Scientist: The target is a TIR domain-containing protein from the Terrabacteria group, possibly just one domain of it: MGTSVTVVLIGKETLDREYVKYEIQESYKRGNAILAVNIGKIKDFNQMTTTSQSVIKIIGQKPDGEYLWFDEIIDGQYDYISDDGYNNLGTWIDSAAYKKGK

The starting minibinder has 89 residues: MKIKIKLKEPFTEKIGDLTLVIEKIGKNKVYVILYDENGKELSAHVDYEDLEDAEKKISPAVKHLIKKLKKSSKVKVPKDYEDLEIKIQ

Modelled complex:
Amino acid sequence: MGTSVTVVLIGKETLDREYVKYEIQESYKRGNAILAVNIGKIKDFNQMTTTSQSVIKIIGQKPDGEYLWFDEIIDGQYDYISDDGYNNLGTWIDSAAYKKGK
Amino acid sequence: MKIKIKLKEPFTEKIGDLTLVIEKIGKNKVYVILYDENGKELSAHVDYEDLEDAEKKISPAVKHLIKKLKKSSKVKVPKDYEDLEIKIQ
């Protein structure tokens, strides 16, 4: 119902990148639903996979000085391969938006 | 609770029923891992700018993991875990 959803595609080092942390922080401030999707099992051009970084990660700091933990603010977590993201990504997005809009 | 560690080598310590592992995994990254008695694990990846920053982040990471494990399972931890302080030598 009009809730924006930010989809964070989690590879090996995604949450280490300052630009990514910033975008997640801004999404959180705006009240967007935030969906974590592990993509490490997706094969690249050379048939190679990688790992997906843990979502238990400090991505910022709240006004009260406490750390902002990514795992505490996500509205869903899935693995693109294991959870059949090709067919289900839209459903995951709708679910995240519903949970955030309640 | 006060724990002293060296990031040059893996660190392992018991906290009640849990096993804490802290291990440097890159230039400025450390894994903080908790194992329960059944072998279930949760881990946090902590990136840091320098050792002072690492010290400030590792203690909250351990406490965050303990809180998560307590929500999802019955684990016994010393009640002073909330005062946990990790110092890097």
């Amino acid at each position: 119902m009009g809730t924006s959803v930010t989809v964070v595609l989690i590879g090996k080092e995604t949450l280490d990148r300052e630009y990514v942390k910033y975008e997640i922080q801004e999404s959180y401030k705006r009240g967007n639903a935030i969906l974590a999707v592990n993509i490490g099992k997706i094969k690249d051009f050379n048939q190679m996979t990688t790992t997906s970084q843990s979502v238990i990660k400090i991505i910022g700091q709240k006004p009260d000085g406490e750390y902002l933990w990514f795992d505490e603010i996500i509205d869903g977590q899935y693995d693109y391969i294991s959870d059949d993201g090709y067919n289900n990504l839209g459903t995951w997005i709708d679910s995240a938006a519903y949970k955030k809009g309640k | 609770m006060k724990i002293k560690i060296k990031l040059k080598e893996p660190f392992t310590e018991k906290i009640g029923d849990l096993t804490l592992v802290i291990e440097k995994i890159g230039k400025n990254k450390v894994y903080v891992i908790l194992y329960d008695e059944n072998g279930k694990e949760l881990s946090a990846h902590v990136d840091y700018e320098d050792l002072e920053d690492a010290e400030k982040k590792i203690s909250p990471a351990v406490k965050h993991l303990i809180k998560k494990l307590k929500k999802s399972s019955k684990v016994k931890v010393p009640k002073d875990y909330e005062d946990l302080e990790i110092k890097i030598q």

How does it sit on the target?

Colleague: Mainly through a strand and a helix. On the binder's strand, S43 and H45 make backbone hydrogen bonds with target loop residues S54 and I56. Binder L42, A44, L65 and K68 gather around target I56. Along the helix, binder K57, P60, A61 and H64 cover target I58, Y67 and W69. Salt bridges join binder K29 to target D16, binder D47 to target K21 and K57, and binder K68 to target D71. All structures and binding effects here are computed, and would need experiments to confirm them.

Scientist: What does K57E do in the binder?

Colleague: It is expected to reduce affinity greatly. Lysine lies against target I58 and Y67, whereas glutamate only grazes Y67. Binder H45 also loses its backbone bond to target I56, and binder A61 leaves target W69. Lysine's long hydrocarbon stem, its charge, or both may matter.

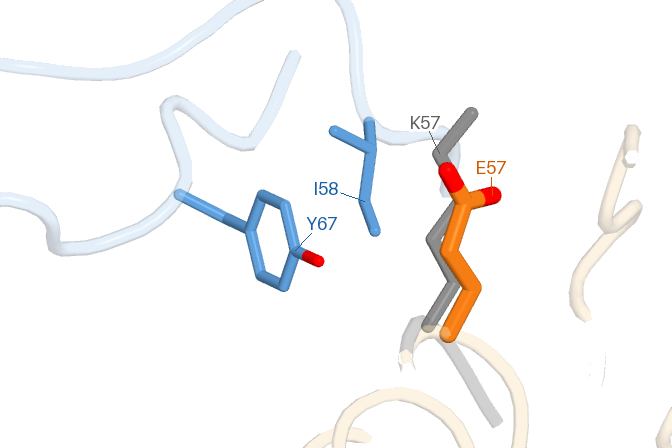
Binder K57E beside target I58 and Y67, with the old side chain gray, the new one orange and target residues blue. Here and below, any dashes link polar atoms that lie close in one sampled model; only those that persist from model to model count as bonds in the text.

Scientist: What about P60F/A61M/H64L?

Colleague: This is a far poorer predicted binder. The original helix residues touch target Y67, W69, D71 and E72, but the more hydrophobic set cannot be placed reliably. Leucine cannot reproduce histidine's hydrogen bond to D71, though no single substitution can be blamed.

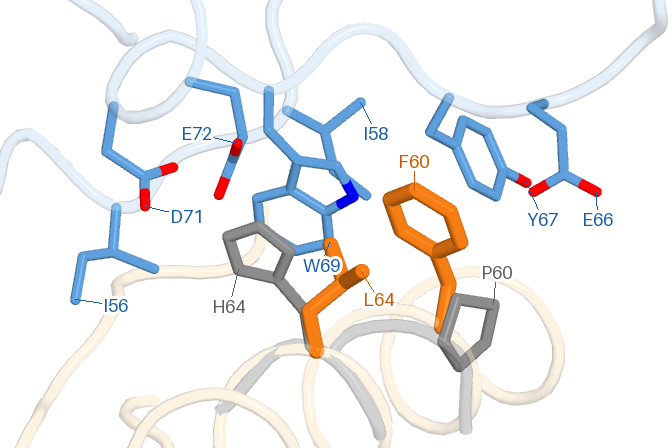
H64L and P60F, overlaid on the earlier pose, with target I56, I58, E66, Y67, W69, D71 and E72.

Scientist: And H64F alone?

Colleague: It is expected to be a much weaker binder, with no dependable binding arrangement. Histidine touches target W69 and E72 while hydrogen bonding to D71. Phenylalanine keeps a ring but has no polar atoms, which probably suits that acidic edge poorly.

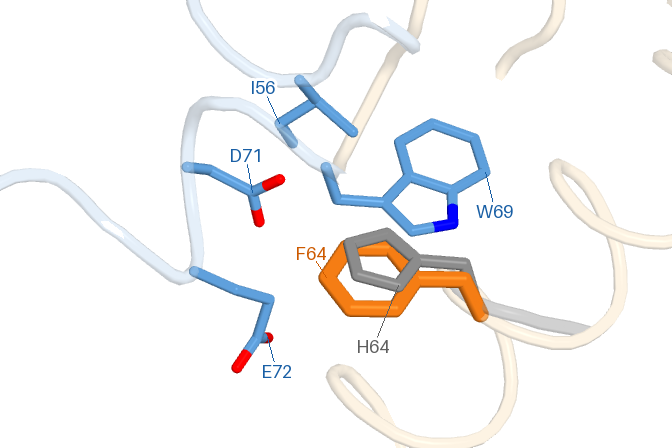
H64F, overlaid on the earlier pose, with target I56, W69, D71 and E72.

Scientist: How does V21K fare?

Colleague: Predicted affinity is about the same. Neither side chain at this strand position makes steady contact with the target, and the substitution is not kept.

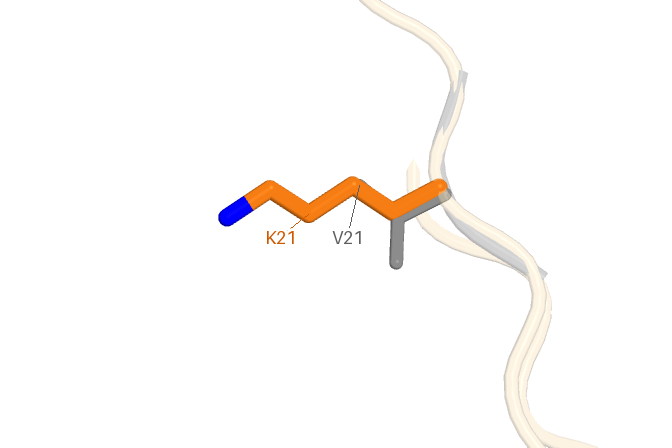
V21K, with no target residue near enough to draw.

Scientist: What happens with K29H?

Colleague: Expected affinity hardly changes, so lysine stays. On this binder strand, the salt bridge to target D16 becomes a hydrogen bond with some packing, suggesting that a polar partner suffices.

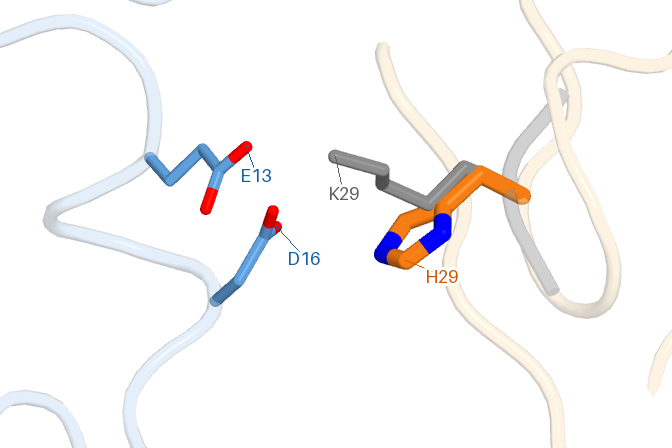
K29H with target E13 and D16.

Scientist: And A44R?

Colleague: That is expected to reduce affinity sharply, and the binder's placement becomes uncertain. Alanine sits against target I56, among other binder side chains, where a long, charged arginine probably lacks room.

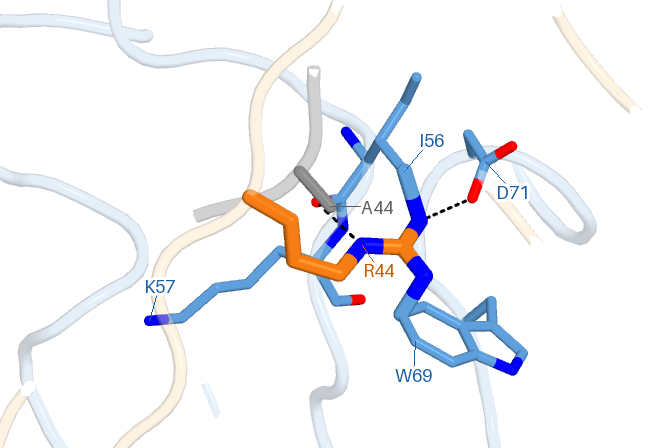
A44R with target I56, K57, W69 and D71.

Scientist: What does K29E/A61E/H64K give?

Colleague: A far poorer predicted binder, whose new contacts cannot be trusted. In the original arrangement, binder E29 would face the like charge of target D16, and binder E61 would put an acid against target W69. Either might contribute, as might losing the histidine.

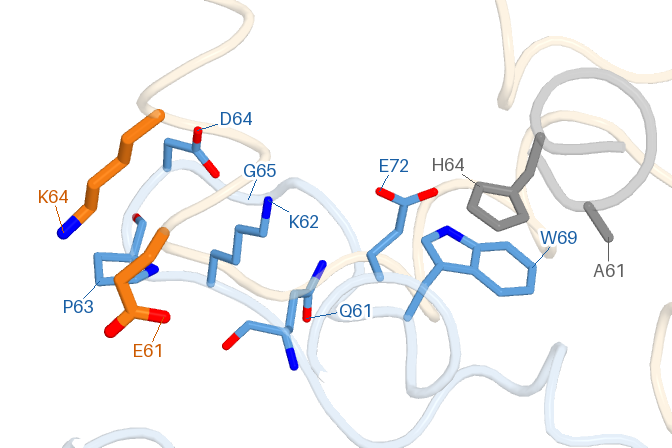
H64K and A61E, overlaid on the earlier pose, with target Q61, K62, P63, D64, G65, W69 and E72.

Scientist: How about A44L/K57L/K68N?

Colleague: It is expected to be a much weaker binder, and no convincing complex emerges. It adds bulk at target I56, replaces the lysine lying on target I58 and Y67, and removes the charge paired with target D71. These effects cannot be separated.

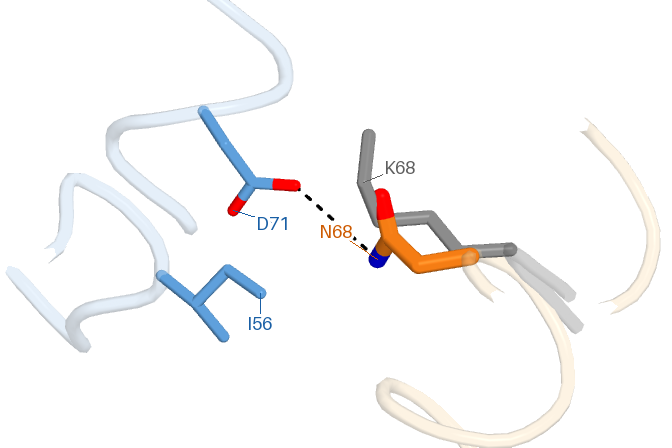
K68N with target I56 and D71.

Scientist: What does H64K do by itself?

Colleague: It is expected to reduce affinity, though less than it does alongside K29E/A61E. Lysine touches target I56 and W69 and forms salt bridges with D71 and E72. However, packing is lost between binder A61 and target W69, and between binder K68 and target D71. Matching charge apparently does not replace histidine's fit.

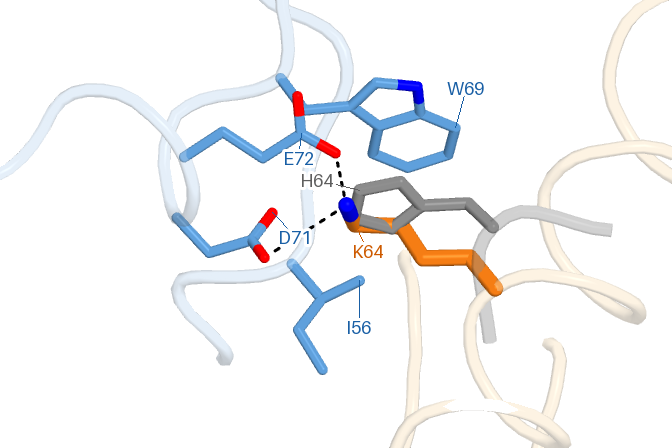
H64K with target I56, W69, D71 and E72.

Scientist: And E9S/H45E/H64R?

Colleague: Predicted binding is roughly unchanged, leaving the start as the best design so far. Binder loop position 9 has no steady target contact either way. Binder E45 gains a hydrogen bond to target Q53 and a salt bridge to target K57, though near the acidic D16. Binder R64 rests on target W69 and pairs with D71. Meanwhile, binder L42 leaves target I56, and binder D47 loses target K21. Gains and losses may cancel.

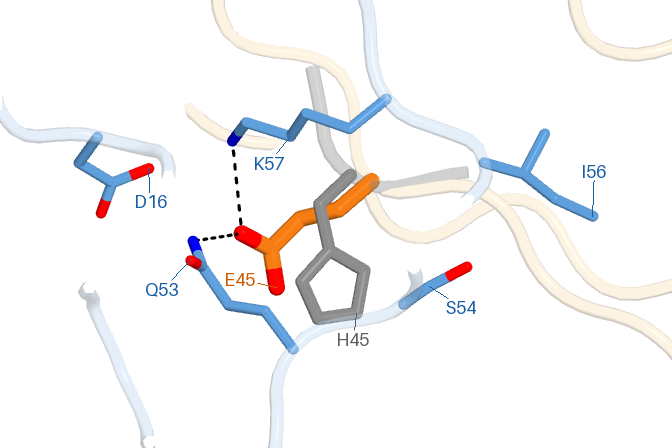
H45E with target D16, Q53, S54, I56 and K57.

Scientist: What about P60E?

Colleague: This substitution is expected to enhance affinity, giving a new best design so far. Both proline and glutamate lie against target Y67, while binder H45 loses its backbone bond to target I56 and binder A61 loses its packing against target W69. The contacts do not explain the gain, although replacing proline may steady the helix.

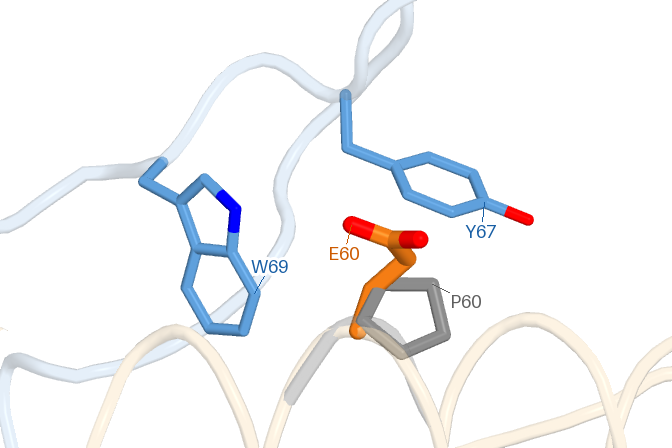
P60E with target Y67 and W69.

Scientist: With E60 in place, what does H45D do?

Colleague: It makes a better predicted binder and is carried forward. Histidine at this stage only brushes the target loop. Aspartate restores the backbone bond to target I56, hydrogen bonds to target Q53, and makes both a backbone hydrogen bond and a salt bridge with target K57. These seem to outweigh having target D16 nearby.

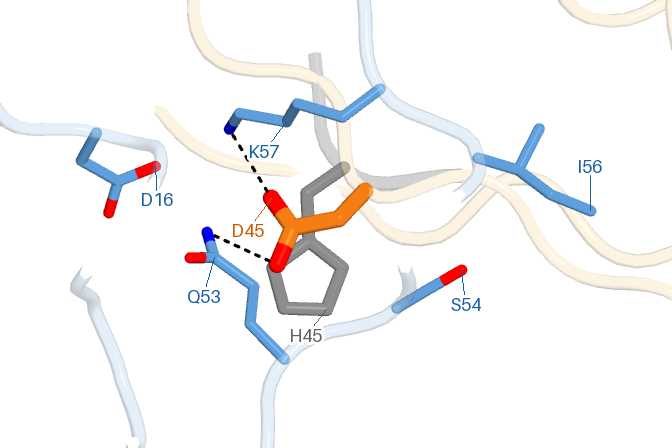
H45D with target D16, Q53, S54, I56 and K57.

Scientist: And D47T, along the same strand?

Colleague: Expected affinity stays level, and aspartate is retained. Threonine trades salt bridges with target K21 and K57 for a hydrogen bond to that K57. It also removes a negative charge near target D16, which may compensate.

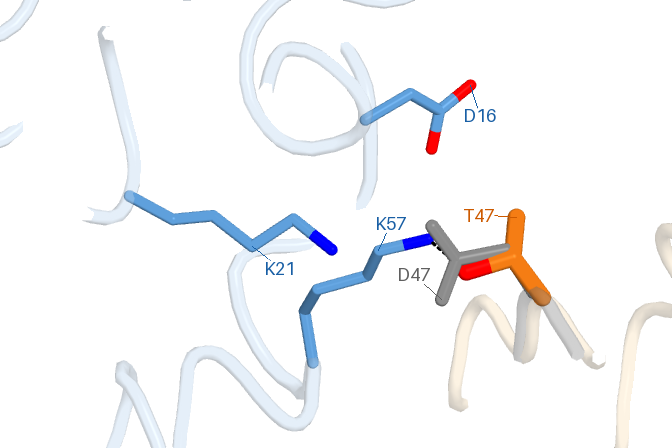
D47T with target D16, K21 and K57.

Scientist: How does K29Q/Y31K/L69I compare?

Colleague: It is expected to be a stronger binder and becomes the best design so far. Binder Q29 hydrogen bonds to target D16 in place of the salt bridge. Binder positions 31, on the same strand, and 69, in the helix, have no steady target contact before or after. Binder D45 loses some packing and its backbone bond to target I56. The contacts leave the gain unexplained, and the credit belongs to the set.

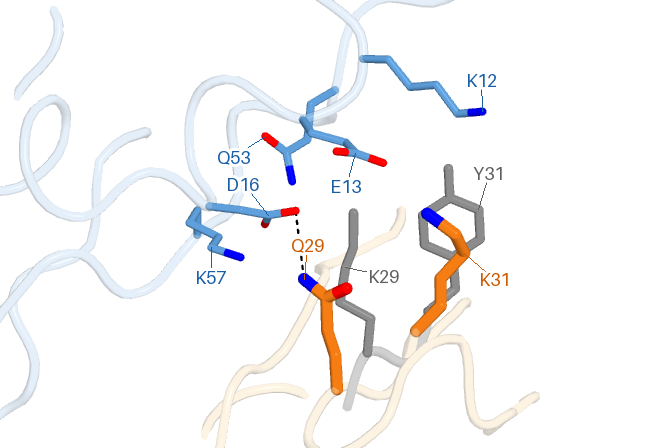
K29Q and Y31K with target K12, E13, D16, Q53 and K57.

Scientist: What does adding A61H do?

Colleague: It gives a poorer predicted binder, so alanine stays. Alanine only skims target W69, while histidine presses against both W69 and I58. Binder K57 loses its own contact with target I58, suggesting that the larger residue displaces a useful neighbour.

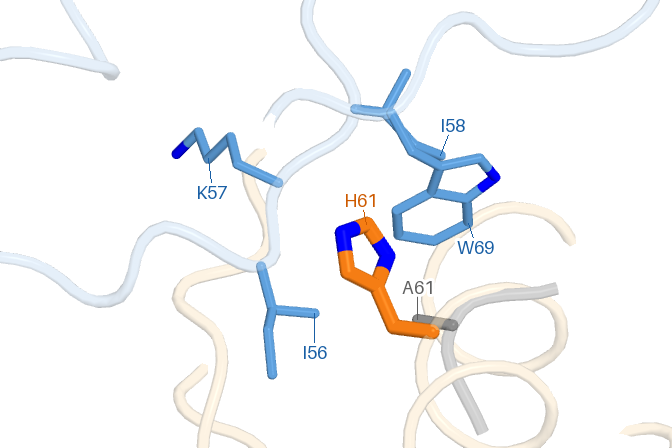
A61H with target I56, K57, I58 and W69.

Scientist: And A44W/K57V/E60V?

Colleague: Together they are expected to reduce affinity greatly, leaving the binding geometry unresolved. Tryptophan may crowd target I56, while the short valines favor helices less and may not reach target I58 and Y67 as the old side chains do. The individual contributions are unknown.

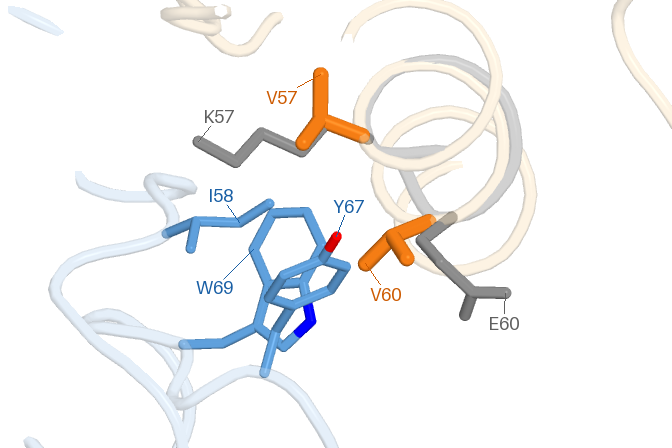
E60V and K57V, overlaid on the earlier pose, with target I58, Y67 and W69.

Scientist: Which design comes out best overall?

Colleague: The one carrying K29Q/Y31K/H45D/P60E/L69I, a far better predicted binder than the start, with a confidently modelled interface: MKIKIKLKEPFTEKIGDLTLVIEKIGKNQVKVILYDENGKELSADVDYEDLEDAEKKISEAVKHLIKKIKKSSKVKVPKDYEDLEIKIQ

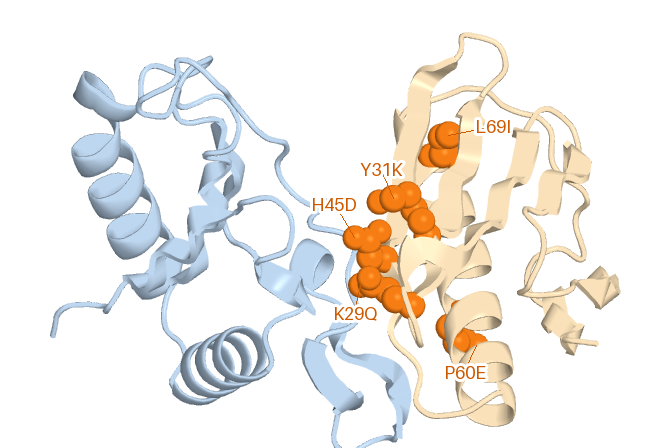
The final complex, with the target pale blue, the binder pale orange and side chains that differ from the start as orange spheres.

Scientist: So what does this target want from a binder?

Colleague: The predictions favor enclosing target I56 with binder L42, a small A44, L65 and K68, which also pairs with target D71. On the binder helix, they favor a long K57 across target I58 and Y67, glutamate over proline at 60, a small residue at 61, and histidine at 64, whose polar ring meets both target W69 and D71.

On the binder strands, they favor aspartate at 45, facing target Q53 and K57. Binder positions 29 and 47 make polar contacts but tolerate neutral side chains, with Q29 favored in the company of K31 and I69.

They argue against bulk at binder 44 or 61, glutamate at 57, and phenylalanine or lysine at 64. Every design that adds several hydrophobic residues to the interface at once is a far poorer predicted binder.